Nanobody substitutions against ribosome-binding factor A

A proline in a loop, with an arginine close by on either side, marked this site on bacterial ribosome-binding factor A. The structures and outcomes below came from computational prediction, and none was measured at the bench.

Target sequence: MSKRTEQIGGIIAKIISKILRDEIRDPRLGGLITITGVDVSKDLRNARVYWSVIGDEEVWREAEDGFKKAKGYIQRLVAQRLILKVTPRLEFVPDHTMERAQRIEMIIEELTHKDGE

Starting nanobody, numbered sequentially rather than by an antibody scheme: QVQLQESGGGLVQPGGSLRLSCAASGSVSSILQVGWYRQVPGKERELVATIDIFGDTGFADSARGRFTISRGNAKNTVYLQMNNLKPEDTAVYYCWSISIADGGRRTWGQGTQVTVSS

Structure prediction before any mutation:
């Protein structure tokens, strides 16, 4: 992965995290979701957005359904905020590899900083 | 462990208001999110509203603009204020929480009946 695609991935991750907090009011996508990484293709046409959530299997399913409903809206908002000629097409992929303790630590850290924009 | 108890349900006329309460006990400082489901017999339950430890809220389309969710002073109680109630809001309302003490699993209250009829 090139330095440029890593930089774009990081920017997309920050943009999506802020969208989830500020622009999405679907309770299935409420506050406990973490963007764990964004992989941007070499041609910059596609981006895989990895996410995790605190909860049981039902909570994970609800989040998947929430992303399916909100995908077009999130894609549009990213396009408005990303300074590229072409915005990568987003695919939201659940990431089961992050341990629950790590997700909880990130939430606690955000409590002391109010949001990790 | 966290235990939850709902209250505030009852019979109300269309256009009326109710305030549901969800009182938490036990390891309440470990609560990360609280929300409300509602269940009409014979139908799938509906996720109605959520509030997290950051104060961010979410609402189903059917509730948006009419319901609000807030936390009480001690963080032990969450309120669902329901305004302009409609017959379609008739259901059993269940409070749930996600907490560290319960391993990130949803813990449920017993439910409180809300009936909207003339």

At the start, binder L47 and T50 lay against that proline, target P27. Binder R45 and R106 formed salt bridges with target E58 and E62, respectively.

With G58D in CDR2, the binder was predicted to grip the target far worse than the starting design. The glycine had only grazed target R25 and P27, yet the variant had no reliable pose. There may have been little room for a side chain beside that loop.

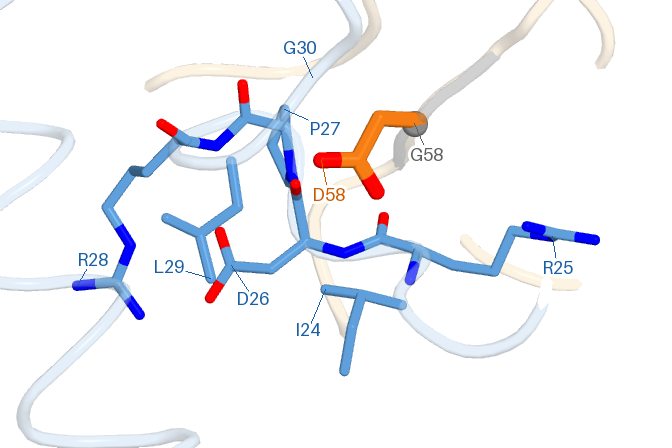
G58D overlaid on the earlier pose near target I24 to G30, with the old side chain gray, the new one orange and target residues blue. In every panel, a dashed line is a polar contact in that particular model; some don't hold up in repeat predictions, and the text doesn't count them.

For G58V, the short version was that predicted binding fell sharply. An uncharged side chain also left no dependable pose, suggesting a need for glycine's small size or backbone freedom.

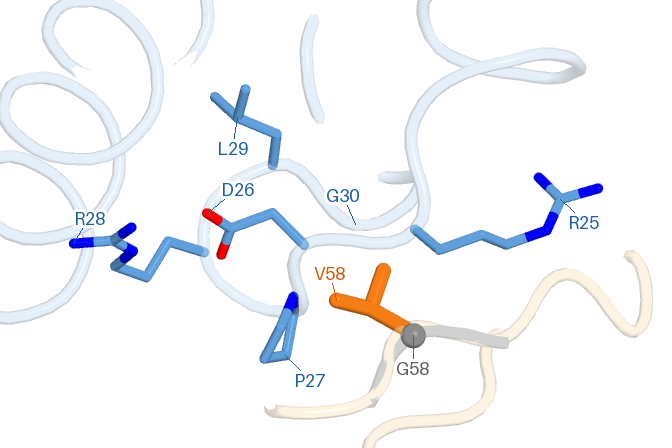
G58V overlaid on the earlier pose near target R25 to G30.

The L32V+G58L+I100R variant was expected to bind far less avidly than the current lead. Binder L32 in CDR1 had packed against target L32 and I107, and I100 in CDR3 against target I104. No pose held, and although replacing G58 was suspect, the substitutions could not be separated.

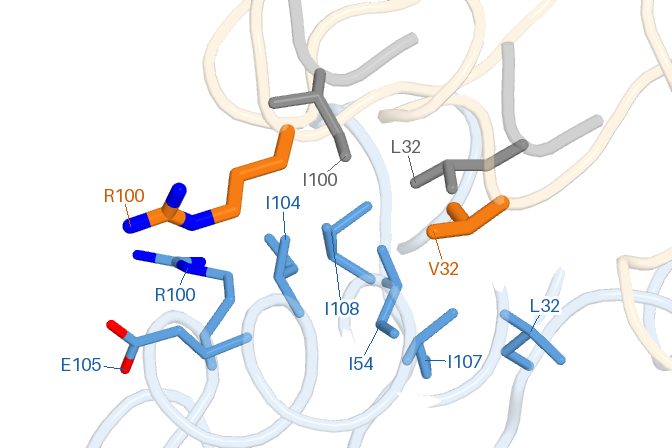
L32V and I100R near target L32, I54, R100, I104 and I107.

When assessed, Q33A in CDR1 underperformed the current lead in predicted binding. The glutamine had only brushed target G30, but alanine left the placement uncertain. That light contact did not explain the loss.

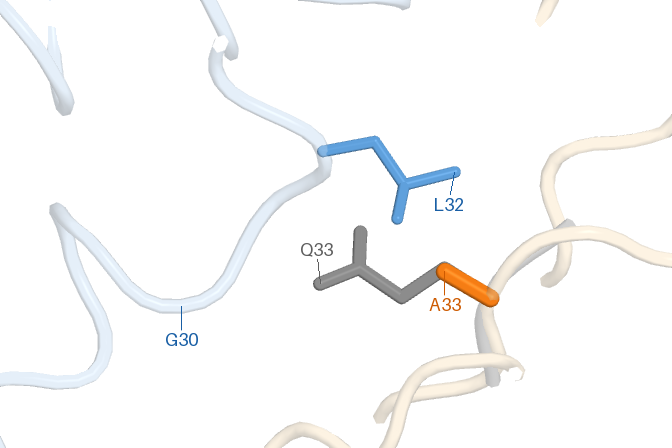
Q33A beside target G30 and L32.

The computed effect of I98M+I100V+G104P on binding was strongly unfavorable. In CDR3, I98 and G104 had skimmed the region around target I54 and G55, while I100 rested on target I104. No reliable pose remained. Proline may have constrained CDR3, but it was not tested alone.

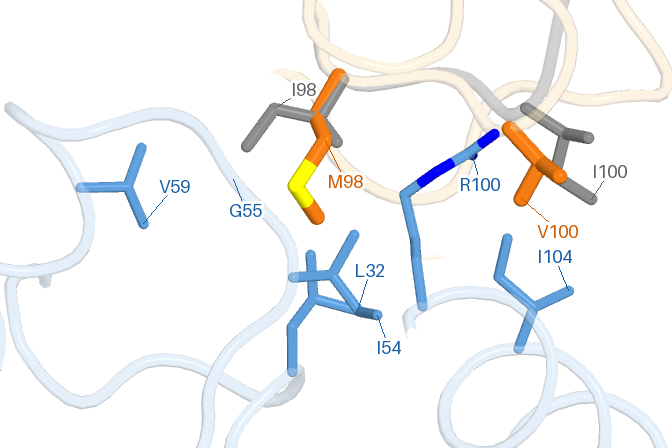
I100V and I98M overlaid on the earlier pose near target I54, G55, V59 and I104.

With Q33I+D52H+I100W, the modelled grip was far worse. D52 in CDR2 had made no steady contact, while the other substitutions removed the amide near target G30 and added bulk by target I104. The variant had no settled pose, and no single cause could be assigned.

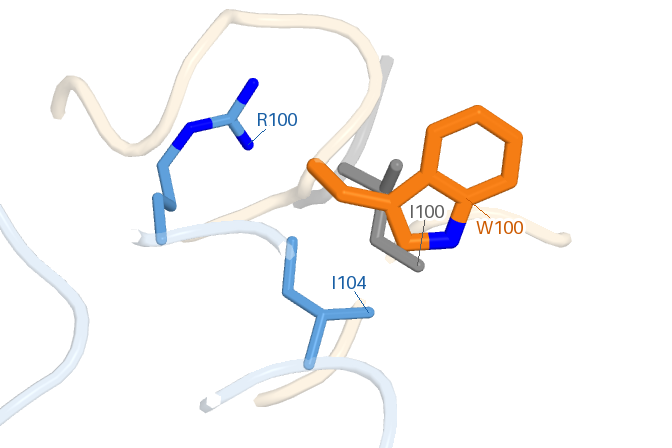
I100W overlaid on the earlier pose near target R100 and I104.

In short, F54Y+I98V+G104E was predicted to bind much more weakly. F54 in CDR2 had leaned on target E110 and L111, and the variant could not be placed reliably. A glutamate near target D56 might have been repelled, though the other substitutions could also have mattered.

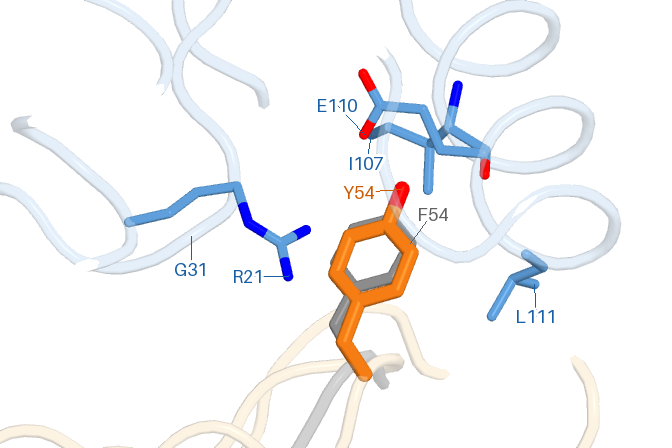
F54Y overlaid on the earlier pose near target R21, I107, E110 and L111.

The T57E variant was expected to bind about as well as the current lead. This CDR2 threonine had grazed target R25, and glutamate merely grazed I24 and R25 without forming a salt bridge. The starting design was kept.

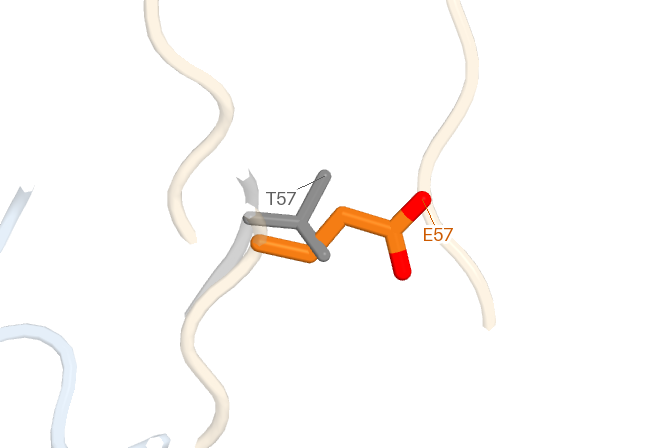
T57E, with no target residue close enough to be drawn.

On assessment, D56Y in CDR2 outperformed the current lead in predicted binding and replaced it. The aspartate's salt bridge with target R21 gave way to tyrosine packing against the same arginine. A ring can cover arginine's long, flat-tipped side chain, which may have been worth more than an exposed charge pair.

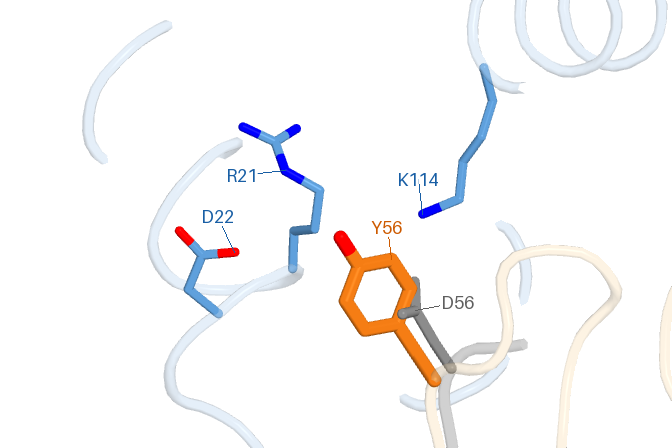
D56Y beside target R21, D22 and K114.

The predicted effect of L32Y on binding was strongly unfavorable. Binder L32 had nestled against target L32, whereas tyrosine yielded no dependable pose. The larger, polar-tipped ring probably fitted this hydrophobic patch poorly.

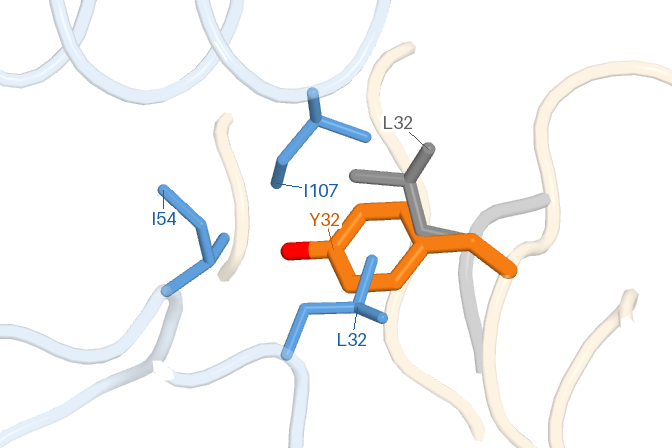
L32Y near target L32, I54 and I107.

With R106K in CDR3, the binder was computed to hold the target far worse. Lysine kept the arginine's packing on target V59 and salt bridge with E62, and even paired with target E58. These contacts did not account for the drop.

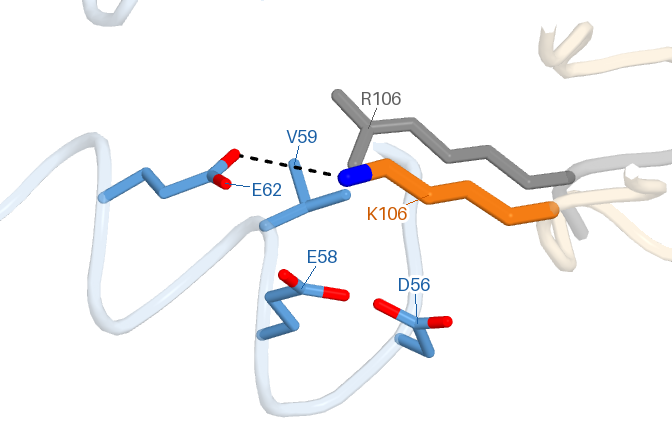
R106K near target D56, E58, V59 and E62.

The short version for Q33L was much poorer predicted binding. In the current lead, Q33 hydrogen-bonded to the backbone of target G30. Leucine could not make that bond, and no reliable pose emerged. Together with Q33A, this suggested that the amide mattered.

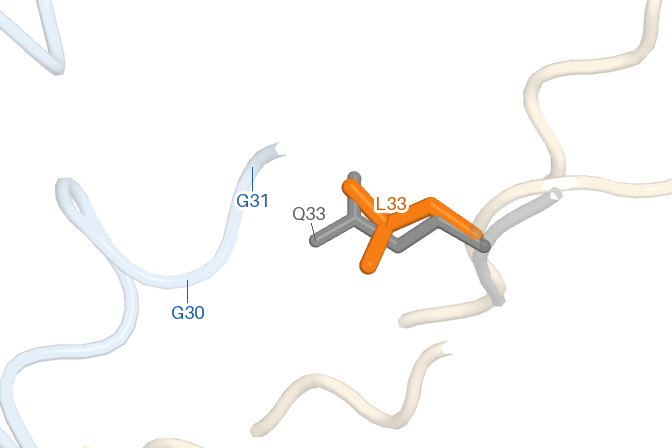
Q33L overlaid on the earlier pose near target G30 and G31.

The F59V variant was expected to bind more avidly than the current lead and took its place. Both residues at this CDR2 position made the same backbone-to-backbone hydrogen bond with target R25. Valine's preference for extended backbones may have helped, but the contacts did not show why.

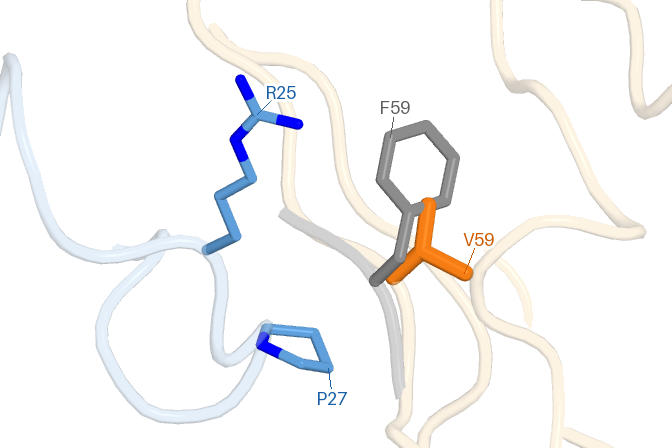
F59V beside target R25 and P27.

Once assessed, D52A+F54N+G104Y outperformed the current lead in predicted binding and was carried forward. D52 had by then been salt-bridged to target R21 and packed on target L32, and alanine kept only the packing. F54 had touched target R21, L32, E110, L111 and K114, while asparagine retained just L32. In CDR3, tyrosine replaced a glancing glycine contact with packing on target I54, R100 and I104.

Binder Y56 also left target R21 to hydrogen-bond with the backbone of I24 and R25, and binder T50 reached target G30. Binder I100 lost contact with target I108, and binder R105 no longer sat near the like-charged target R100. The new packing and backbone bonds plausibly outweighed the losses, but no substitution could be credited alone.

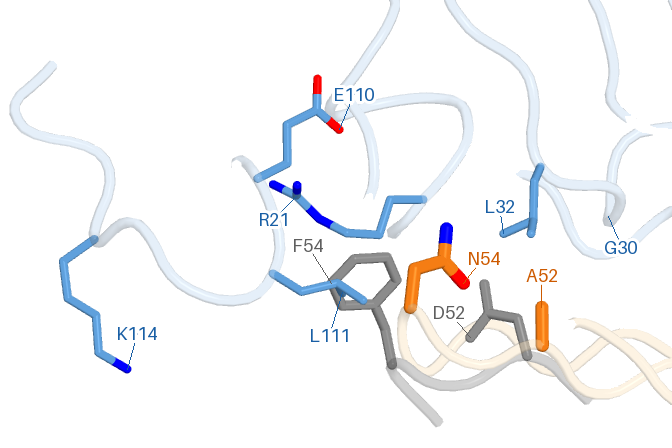
F54N and D52A near target R21, L32, E110, L111 and K114.

The modelled effect of L32I+Q33L+T50R on binding was strongly unfavorable. Isoleucine kept the packing on target L32 and I104 and added I54. In CDR2, T50 had rested on target P27 and G30; arginine bonded to the backbone of P27, R28 and G30 and paired with target E62. However, Q33's bond to target G30 disappeared, as did Y56's bond to target R25 and R106's packing on target V59. Q33L was a plausible contributor, given its earlier result alone.

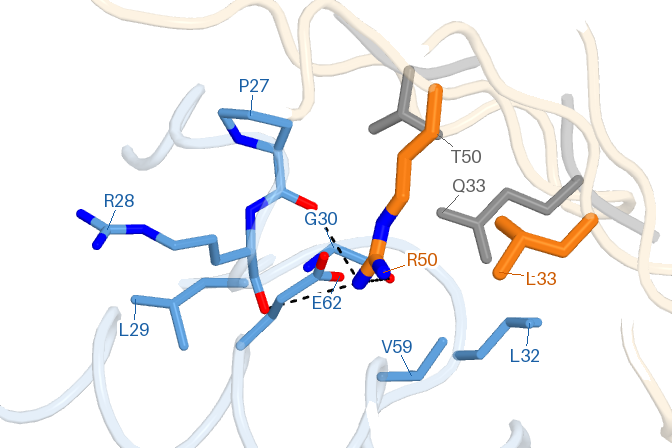
T50R and Q33L near target P27, R28, G30, V59 and E62.

With I100V, the predicted grip was about the same. Isoleucine now only brushed target I104, as did valine, so the missing methyl group probably mattered little. The current lead stayed.

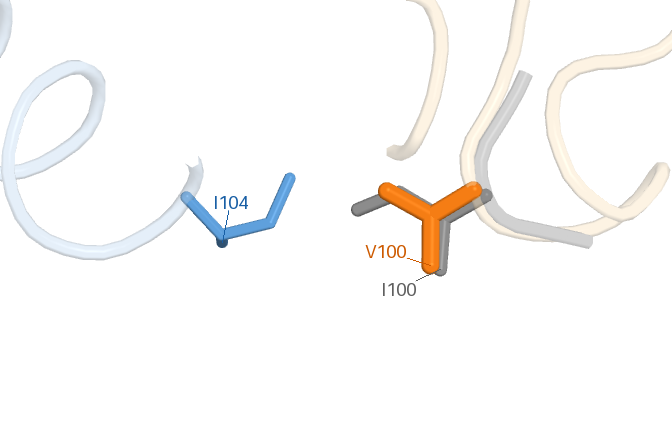
I100V beside target I104.

The best design overall carried D52A+F54N+D56Y+F59V+G104Y. It had a confidently modelled interface and was predicted to bind far better than the start.

Final sequence: QVQLQESGGGLVQPGGSLRLSCAASGSVSSILQVGWYRQVPGKERELVATIAINGYTGVADSARGRFTISRGNAKNTVYLQMNNLKPEDTAVYYCWSISIADGYRRTWGQGTQVTVSS

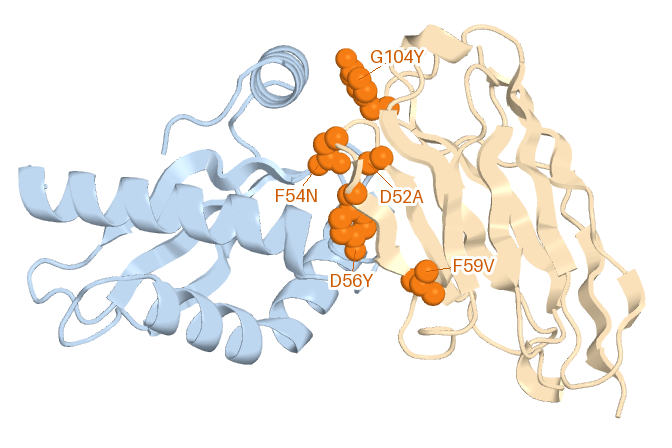
The final complex, with the target pale blue, the binder pale orange and side chains that differ from the start as orange spheres.

The predictions favored a binder that followed the backbone of the target's I24 to G30 loop, with hydrogen bonds from glutamine at 33, tyrosine at 56 and the main chain of valine at 59. Glycine was preferred at 58, and binder L47 and T50 covered target P27. The hydrophobic surface of target L32, I54 and I104 suited leucine at binder position 32 and, as a group, A52, N54 and Y104, while binder I53 rested on target L111. The best design also paired binder R45, R106 and D61 with target E58, E62 and K69, respectively, though only R106 was tested.

The predictions argued against adding a side chain at 58, removing the amide at 33, putting tyrosine at 32 or swapping lysine in at 106. T57E and I100V were tolerated. Salt bridges to target R21 appeared dispensable, and extra salt bridges elsewhere did not guarantee better predicted binding.